The target was an ATP-binding protein from Actinomycetes, possibly just one domain of it.

Target sequence: MGPHGDSDSRAHPPPDGYLTRAGYALDGGPGCISDARHHATAFLDDARAAHHLTVSERARDLTELVVSELVTNALKYAPGPVLMELCVSTESVDVVVWDSDPTVPAALAFDPGRIGRHGMEIVRAVTTGLFVEQEPIGKRITARIALTGAPSLA

Starting minibinder sequence: MSEAERREAEYRELVRRYDRLSGPEGRRRLREAEERGASEEELRRLWDEMIEEMPALLERIQALQALQ

Folding the sequences together gives this model.
């Protein structure tokens, strides 16, 4: 019996499926993380226009933050290719990072200094879901961010 | 069939292919290779090939979305 980094380690697509998605190969060159943030904001702007979605400024800011944190960790530790995938539904955007380091994110959760204590705490605090799928050689981390901010529903 | 309808059909087909490649079923192939005794180097090569194939599919998917 091992601890789990989320409530369910299976894949977690949004209930209504994805309206659009995009992917970006990340090579770790100069400006790579800044480019990843710009890809994410452009993706959200395009999805908003094409599908008439409400995307709050908070959701844009949180998406940039989550992209920065997840991509920074992947590029710092993974020996091979890194892919960032962005997937949007009517209520959320998923930031998905694939890397070639099978180091368990649950171990990262148990050792907060590995991602940077503030980085992991922030990602978990601002997302509505954080899921890790480990494979023998690599992993896929999915962070789900509400497009309008769930607390404002009251 | 209009050009927009053809693009939508291709988009849906590419999304299905991407999901087969990258989803739990596609990743199960990696686990099966491990169970058959594939070396760590062989497993890494399979993983890297999968990851390297994904951007081309996603780029085409994104290009089709941009034409809507």
């Amino acid at each position: 019996m091992g601890p789990h980094g989320d409530s369910d380690s299976r894949a977690h697509p949004p209930p209504d499926g994805y309206l659009t998605r995009a992917g970006y190969a990340l090579d770790g060159g100069p400006g790579c993380i800044s480019d990843a943030r710009h890809h994410a904001t452009a993706f959200l702007d395009d999805a908003r226009a094409a599908h008439h979605l409400t995307v709050s400024e908070r959701a844009r800011d949180l998406t940039e933050l989550v992209v920065s944190e997840l991509v920074t960790n992947a590029l710092k530790y993974a020996p091979g290719p890194v892919l960032m995938e962005l997937c949007v539904s009517t209520e959320s955007v998923d930031v998905v990072v694939w890397d070639s380091d099978p180091t368990v994110p649950a171990a990262l959760a148990f050792d907060p200094g590995r991602i940077g204590r503030h980085g992991m705490e922030i990602v978990r605090a601002v997302t509505t879901g954080l899921f890790v799928e480990q494979e023998p050689i690599g992993k896929r981390i999915t962070a789900r961010i509400a497009l309008t901010g769930a607390p404002s529903l009251a | 069939m209009s050009e927009a309808e053809r693009r939508e059909a291709e988009y849906r087909e590419l999304v299905r292919r991407y999901d087969r490649l990258s989803g739990p079923e596609g990743r199960r192939r990696l686990r099966e290779a491990e169970e058959r005794g594939a070396s760590e180097e062989e497993l890494r090569r399979l993983w890297d090939e999968m990851i390297e194939e994904m951007p081309a599919l996603l780029e085409r998917i994104q290009a089709l979305q941009a034409l809507q």

All structures and effects on binding described here are a prediction model's best guesses, and none was measured.

## Variant 1: L43F

L43, in the binder's third helix, rested against the target's I137. With L43F, the design was expected to be a much weaker binder, and the starting sequence remained the template. No reliable pose emerged. Phenylalanine is also hydrophobic, but its rigid ring may not have fitted the space beside I137.

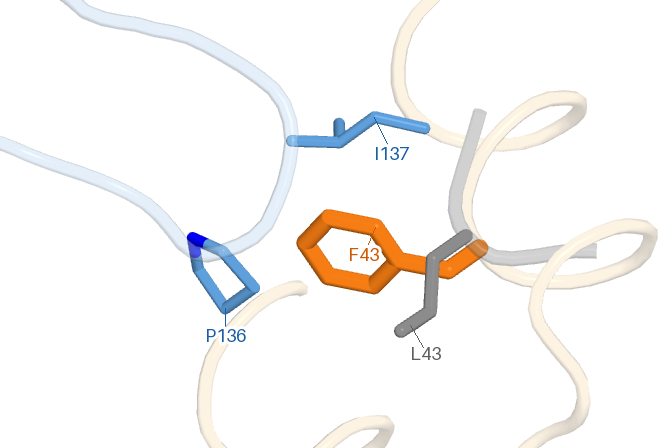
L43F near target P136 and I137, with the old side chain in gray, the new one in orange and target residues in blue. The close-ups each come from a single predicted structure, whose polar contacts are dashed; the discussion ignores those that don't recur across predictions.

## Variant 2: P24M and R31W

Both mutations lay in helix 2, where P24 had no consistent partner and R31 formed a salt bridge with target E135. The pair was predicted to be harmful and was dropped. M24 found no partner either, while W31 hydrogen-bonded to E135 and leaned on target P136. Giving up the charge pair may have cost more than these contacts returned, though removing the proline could also have mattered.

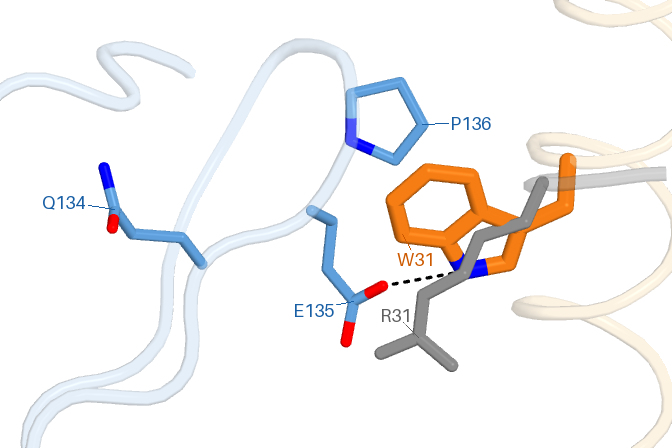
R31W beside target Q134, E135 and P136.

## Variant 3: D19E and Q65E

D19E lengthened a helix 1 residue that only grazed target R21, and Q65E put a charge on a helix 3 residue that touched and hydrogen-bonded to target T20. The modelled interaction got weaker, so neither was kept. E65 held on to T20 and added a salt bridge to R21, while E19 reached target P15. These apparently favorable contacts did not explain the decline.

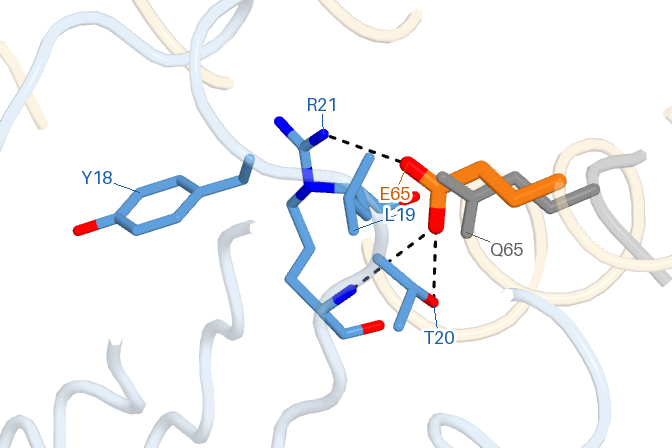
Q65E near target L19, T20 and R21, with the template laid onto the variant's pose.

## Variant 4: Y18V and W47Y

The binder's Y18, in helix 1, hydrogen-bonded to target E85. W47, in helix 3, lay between the target's W98–S100 stretch and its E135, I137, G138 and K139. Shrinking both through Y18V and W47Y gave a variant predicted to bind worse, which was set aside.

V18 lost E85, and Y47 hydrogen-bonded to the target backbone at P81, W98 and S100 but covered less of the site. The pose shifted, and binder D48 left P81. Either loss of bulk could have been responsible.

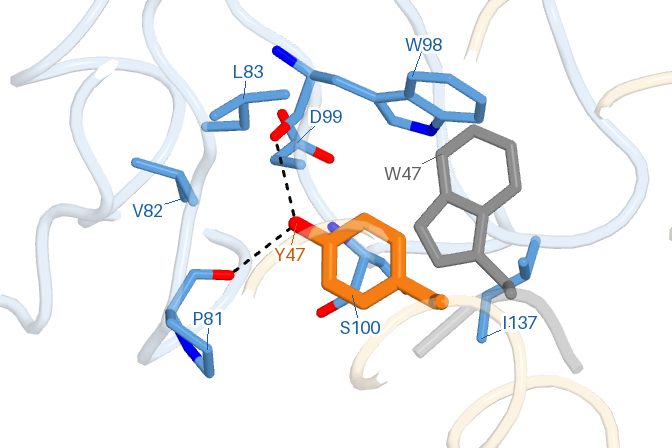
W47Y among target P81, W98, D99, S100 and I137.

## Variant 5: Y11F and E34F

Y11F removed a hydroxyl from a helix 1 residue with no lasting target contact, and E34F replaced a helix 2 glutamate lying against target P136. Together they were predicted to be very damaging, and the template stood. The binder could not be placed with confidence, leaving no contacts to show which mutation was at fault.

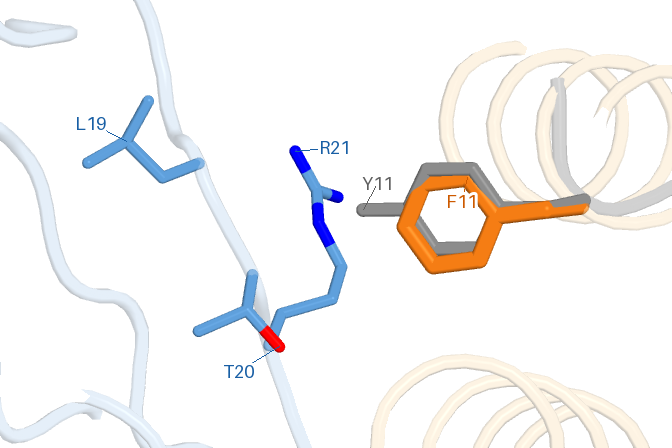
Y11F with target L19, T20 and R21, the variant laid onto the template's pose.

## Variant 6: R27M

R27, in helix 2, formed salt bridges with target E133 and E135 but also sat near the positive charge of target R140. R27M was predicted to be harmless, though without a gain it was not adopted. M27 lay against E135, binder S22 gained a backbone hydrogen bond to R140, and binder L43 lost target I137. Relief from repulsion may have roughly offset the lost attraction.

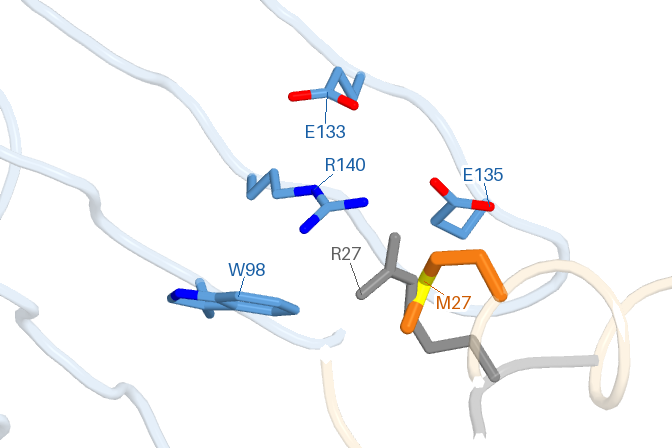
R27M among target W98, E133, E135 and R140.

## Variant 7: W47E and Q65Y

In helix 3, W47E replaced the large ring between target W98 and I137, and Q65Y replaced the partner of target T20. The modelled interaction got much weaker, and both were discarded. No trustworthy pose was found. A small charged group would be a poor substitute for tryptophan's broad surface, making W47E the likelier cause, although it was not tested alone.

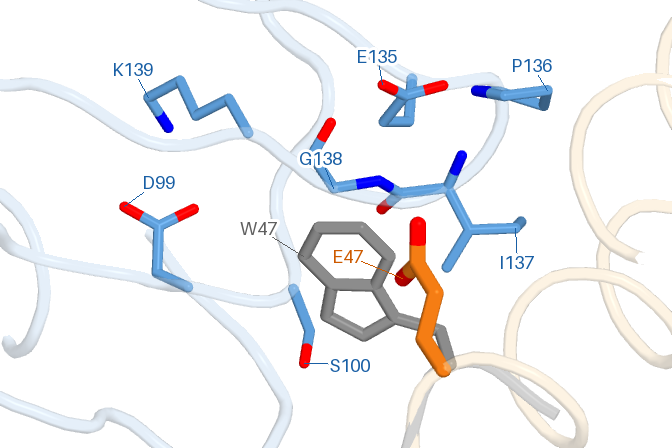
W47E near target D99, S100 and E135–K139, the variant laid onto the template's pose.

## Variant 8: L58Y

L58, in helix 3, sat on the target's strands at R21, A22, G23 and E85. L58Y was predicted to be highly harmful, so leucine stayed. The binder's placement became uncertain, perhaps because a long ring with a polar tip could not lie where the compact leucine had.

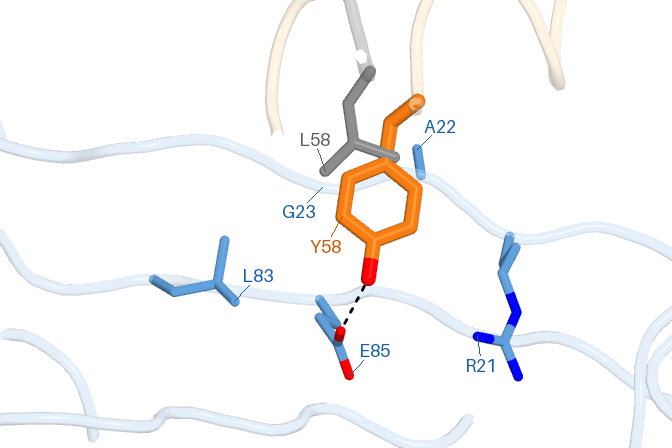
L58Y with target R21, A22, G23, L83 and E85.

## Variant 9: P55Q and Q65E

P55Q removed a proline from helix 3 that touched target L83, and Q65E again changed the residue bonded to target T20. This variant was expected to be a much stronger binder and became the template, carrying both mutations forward.

Q55 met target A25, while E65 preserved the contact and hydrogen bond with T20. Proline lacks the backbone NH that a helix needs, so its removal may have let helix 3 settle better on the strands. Q65E had earlier been part of an unfavorable pair, which also hinted at P55Q, but neither mutation was isolated.

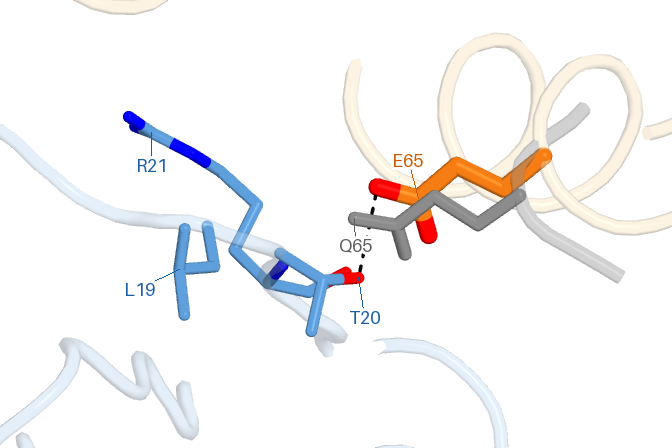
Q65E beside target L19, T20 and R21.

## Variant 10: L30Y and E34R

L30Y and E34R changed residues a turn apart in helix 2, both touching P136 in a target loop. The variant was predicted to bind far worse than the new template and was rejected. R34 maintained its contact, but Y30 only brushed target P136 and I137, suggesting that tyrosine fitted this loop less snugly than leucine.

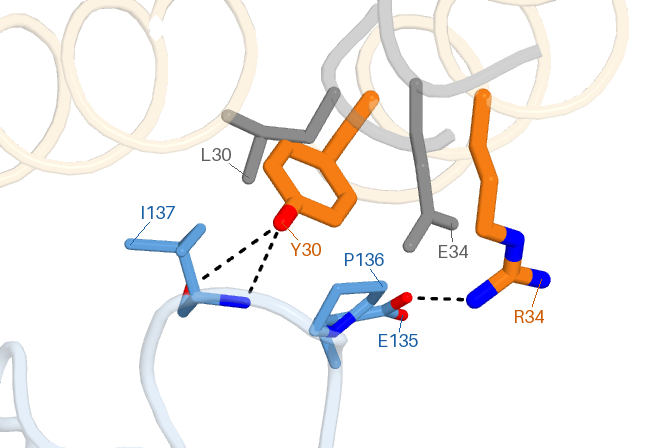
L30Y and E34R beside target E135, P136 and I137.

## Variant 11: W47Y

W47Y now came alone, replacing the tryptophan that spanned the target from W98–S100 across to E135 and I137–K139. It was predicted to be severely damaging, and W47 was retained. Y47 kept the hydrogen bond to the backbone of target D99 but no longer reached W98, E135 or K139. The breadth of the indole ring therefore seemed to matter, beyond aromatic character or hydrogen bonding.

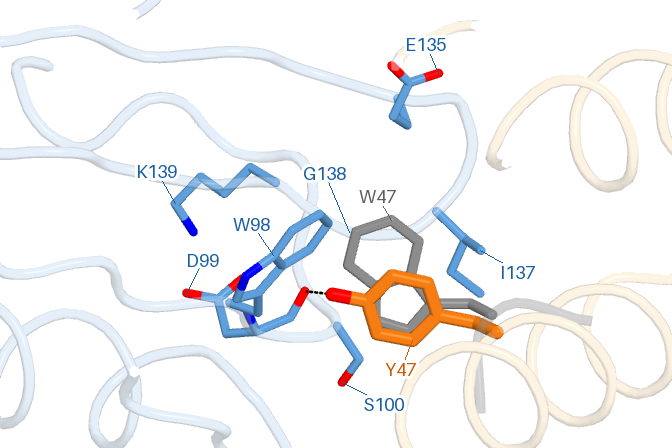
W47Y among target W98, D99, S100, E135, I137 and K139.

## Variant 12: R27H

In the template, R27 lay against target W98 and paired with the target's acidic E133 and E135. With R27H the modelled interaction got weaker, so arginine remained. H27 hydrogen-bonded to E135 but formed no salt bridge. Binder R31 also lost its bridge to E135, and binder M50 lost W98. Since methionine had been tolerated here on the earlier template, these neighboring losses may have mattered more than the missing charge.

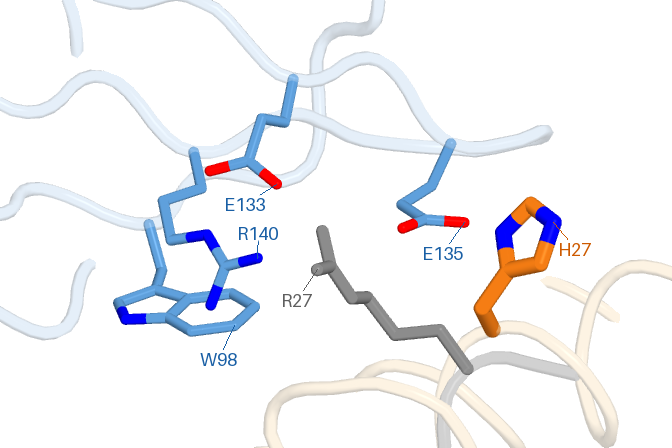
R27H with target W98, E133, E135 and R140.

## Variant 13: R27W

R27W put a bulky ring in place of the same arginine, the partner of target E133 and E135. The result was expected to be a far weaker binder and was not kept. W27 contacted target W98, E135, G138 and K139, but binder L30, R44 and W47 lost their contacts with target P136, I137 and E135, respectively. The ring probably made room for itself at its neighbors' expense, which a flexible methionine could more easily avoid.

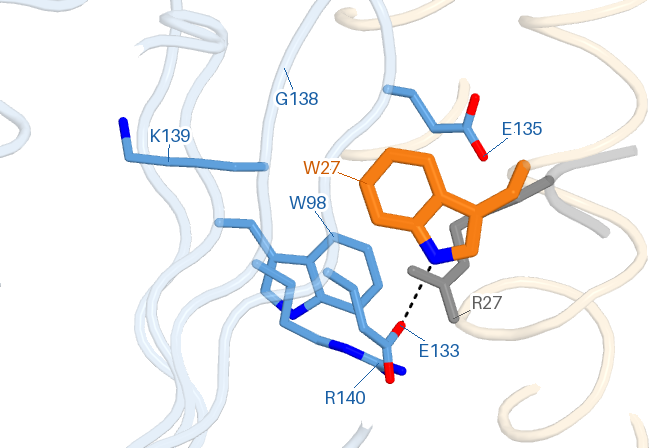
R27W among target W98, E133, E135 and G138–R140.

## Variant 14: L30F and R31L

L30F and R31L altered adjacent helix 2 residues that both touched target P136, with R31 also bridging to target E135. The combination was predicted to be very harmful, leaving the template unchanged. F30 reached target P136 and I137, but L31 hardly met the loop, and binder R27 lost its salt bridge to target E133. Poorer charge pairing was a plausible cause, though the larger ring at position 30 may have contributed.

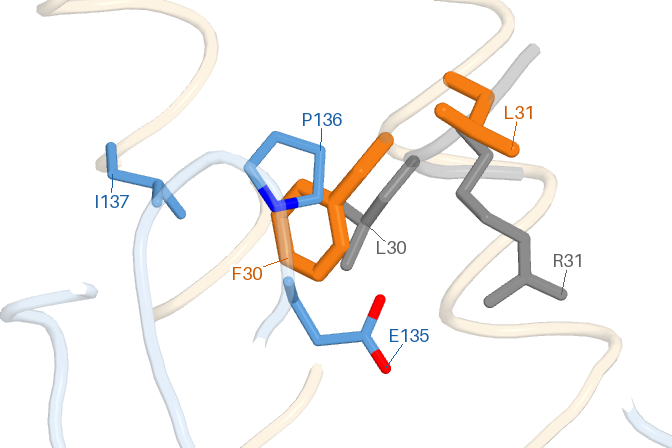
L30F and R31L beside target E135, P136 and I137.

## Variant 15: E34R

E34R, on its own, reversed the charge of the helix 2 residue resting on target P136. It was predicted to be advantageous and joined the template. R34 touched the same proline and formed no new salt bridge, so the contacts did not explain the gain. A positive charge may simply have suited the neighborhood of target E133 and E135. The result also pointed to L30Y as the likely problem in variant 10.

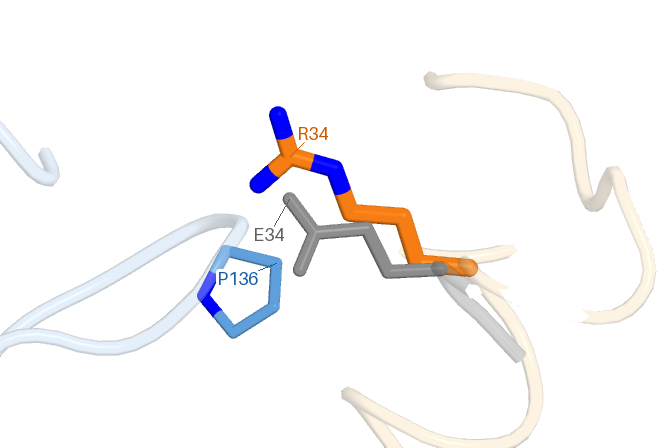
E34R next to target P136.

## Variant 16: L58G

L58G removed the side chain that covered target R21, G23 and E85. The variant was predicted to bind much worse and was abandoned. It had no dependable pose. Glycine presumably left a gap over the strands, and its flexibility may also have loosened helix 3.

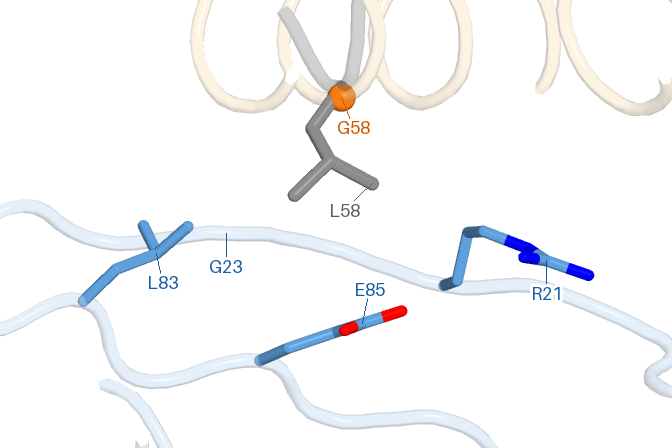
L58G near target R21, G23, L83 and E85, the variant laid onto the template's pose.

## Variant 17: L43Y and L58F

L43Y and L58F brought aromatic rings into helix 3, where L43 touched target I137 and L58 touched target R21, G23 and E85. The modelled interaction got far weaker, and both leucines stayed. The rings kept those partners, with F58 adding target A22, but binder E40 and R44 came off I137, and R44 lost its hydrogen bond to the backbone of target S100. Extra bulk at either site may have displaced the helix, in keeping with variants 1 and 8.

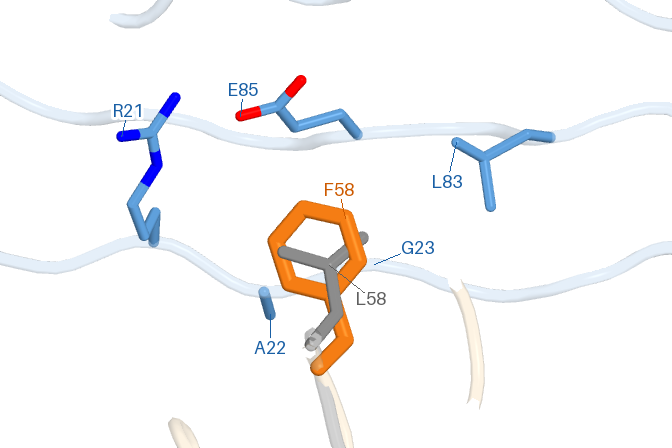
L58F with target R21, A22, G23, L83 and E85.

## Variant 18: L58R

L58R placed a long, positive side chain where leucine lay against target R21, G23 and E85. It was predicted to be damaging and was not adopted. The binder took a different pose, in which R58 touched target I137 and hydrogen-bonded to the backbone of target P136. Arginine apparently did not suit the original site, where the attraction of E85 would have come with repulsion from R21.

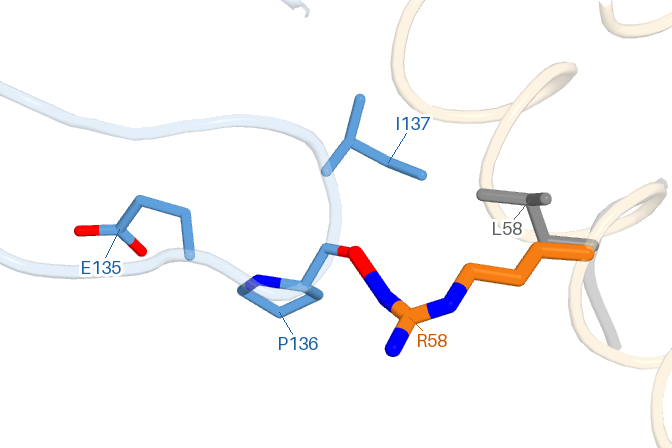
L58R near target E135, P136 and I137, with the template laid onto the variant's pose.

## The final design and the target's preferences

The best design was variant 15, which carried E34R, P55Q and Q65E and was predicted to bind far better than the starting minibinder.

Final sequence: MSEAERREAEYRELVRRYDRLSGPEGRRRLREARERGASEEELRRLWDEMIEEMQALLERIQALEALQ

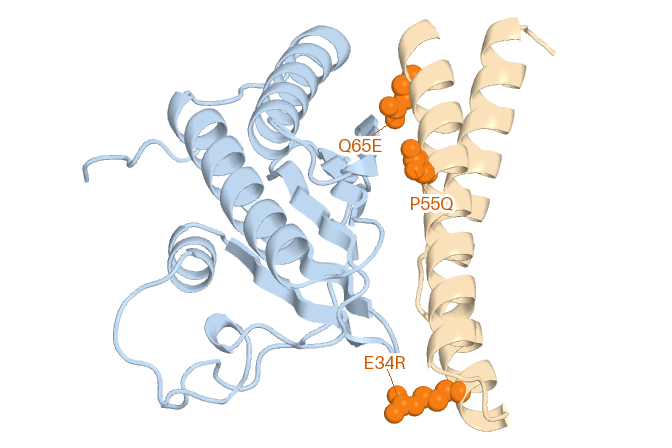
The final complex, with the target in pale blue, the binder in pale orange and the side chains changed by E34R, P55Q and Q65E as orange spheres.

The predictions favored a tryptophan at binder position 47, spanning the target from W98–S100 to the region around I137, supported by leucines at 43, against I137, and at 58, over R21, G23 and E85. Leucine also seemed preferable at 30, against target P136, although that position was only changed in pairs. In the final model, binder I51 and M54 covered target L83 and W98, and binder Y18 hydrogen-bonded to target E85.

Near the target's E133, E135 and P136, the predictions favored arginines at binder positions 27, 31 and 34, with flexible methionine tolerated at 27. Along helix 3, they favored glutamine over proline at 55 together with glutamate at 65, facing target T20.

The changes to avoid were a smaller residue at 47, rings at 27, 43 or 58 and probably at 30, and glycine or arginine at 58. Larger side chains often made contacts of their own while their neighbors lost theirs, and the predictions favored keeping the whole interface seated.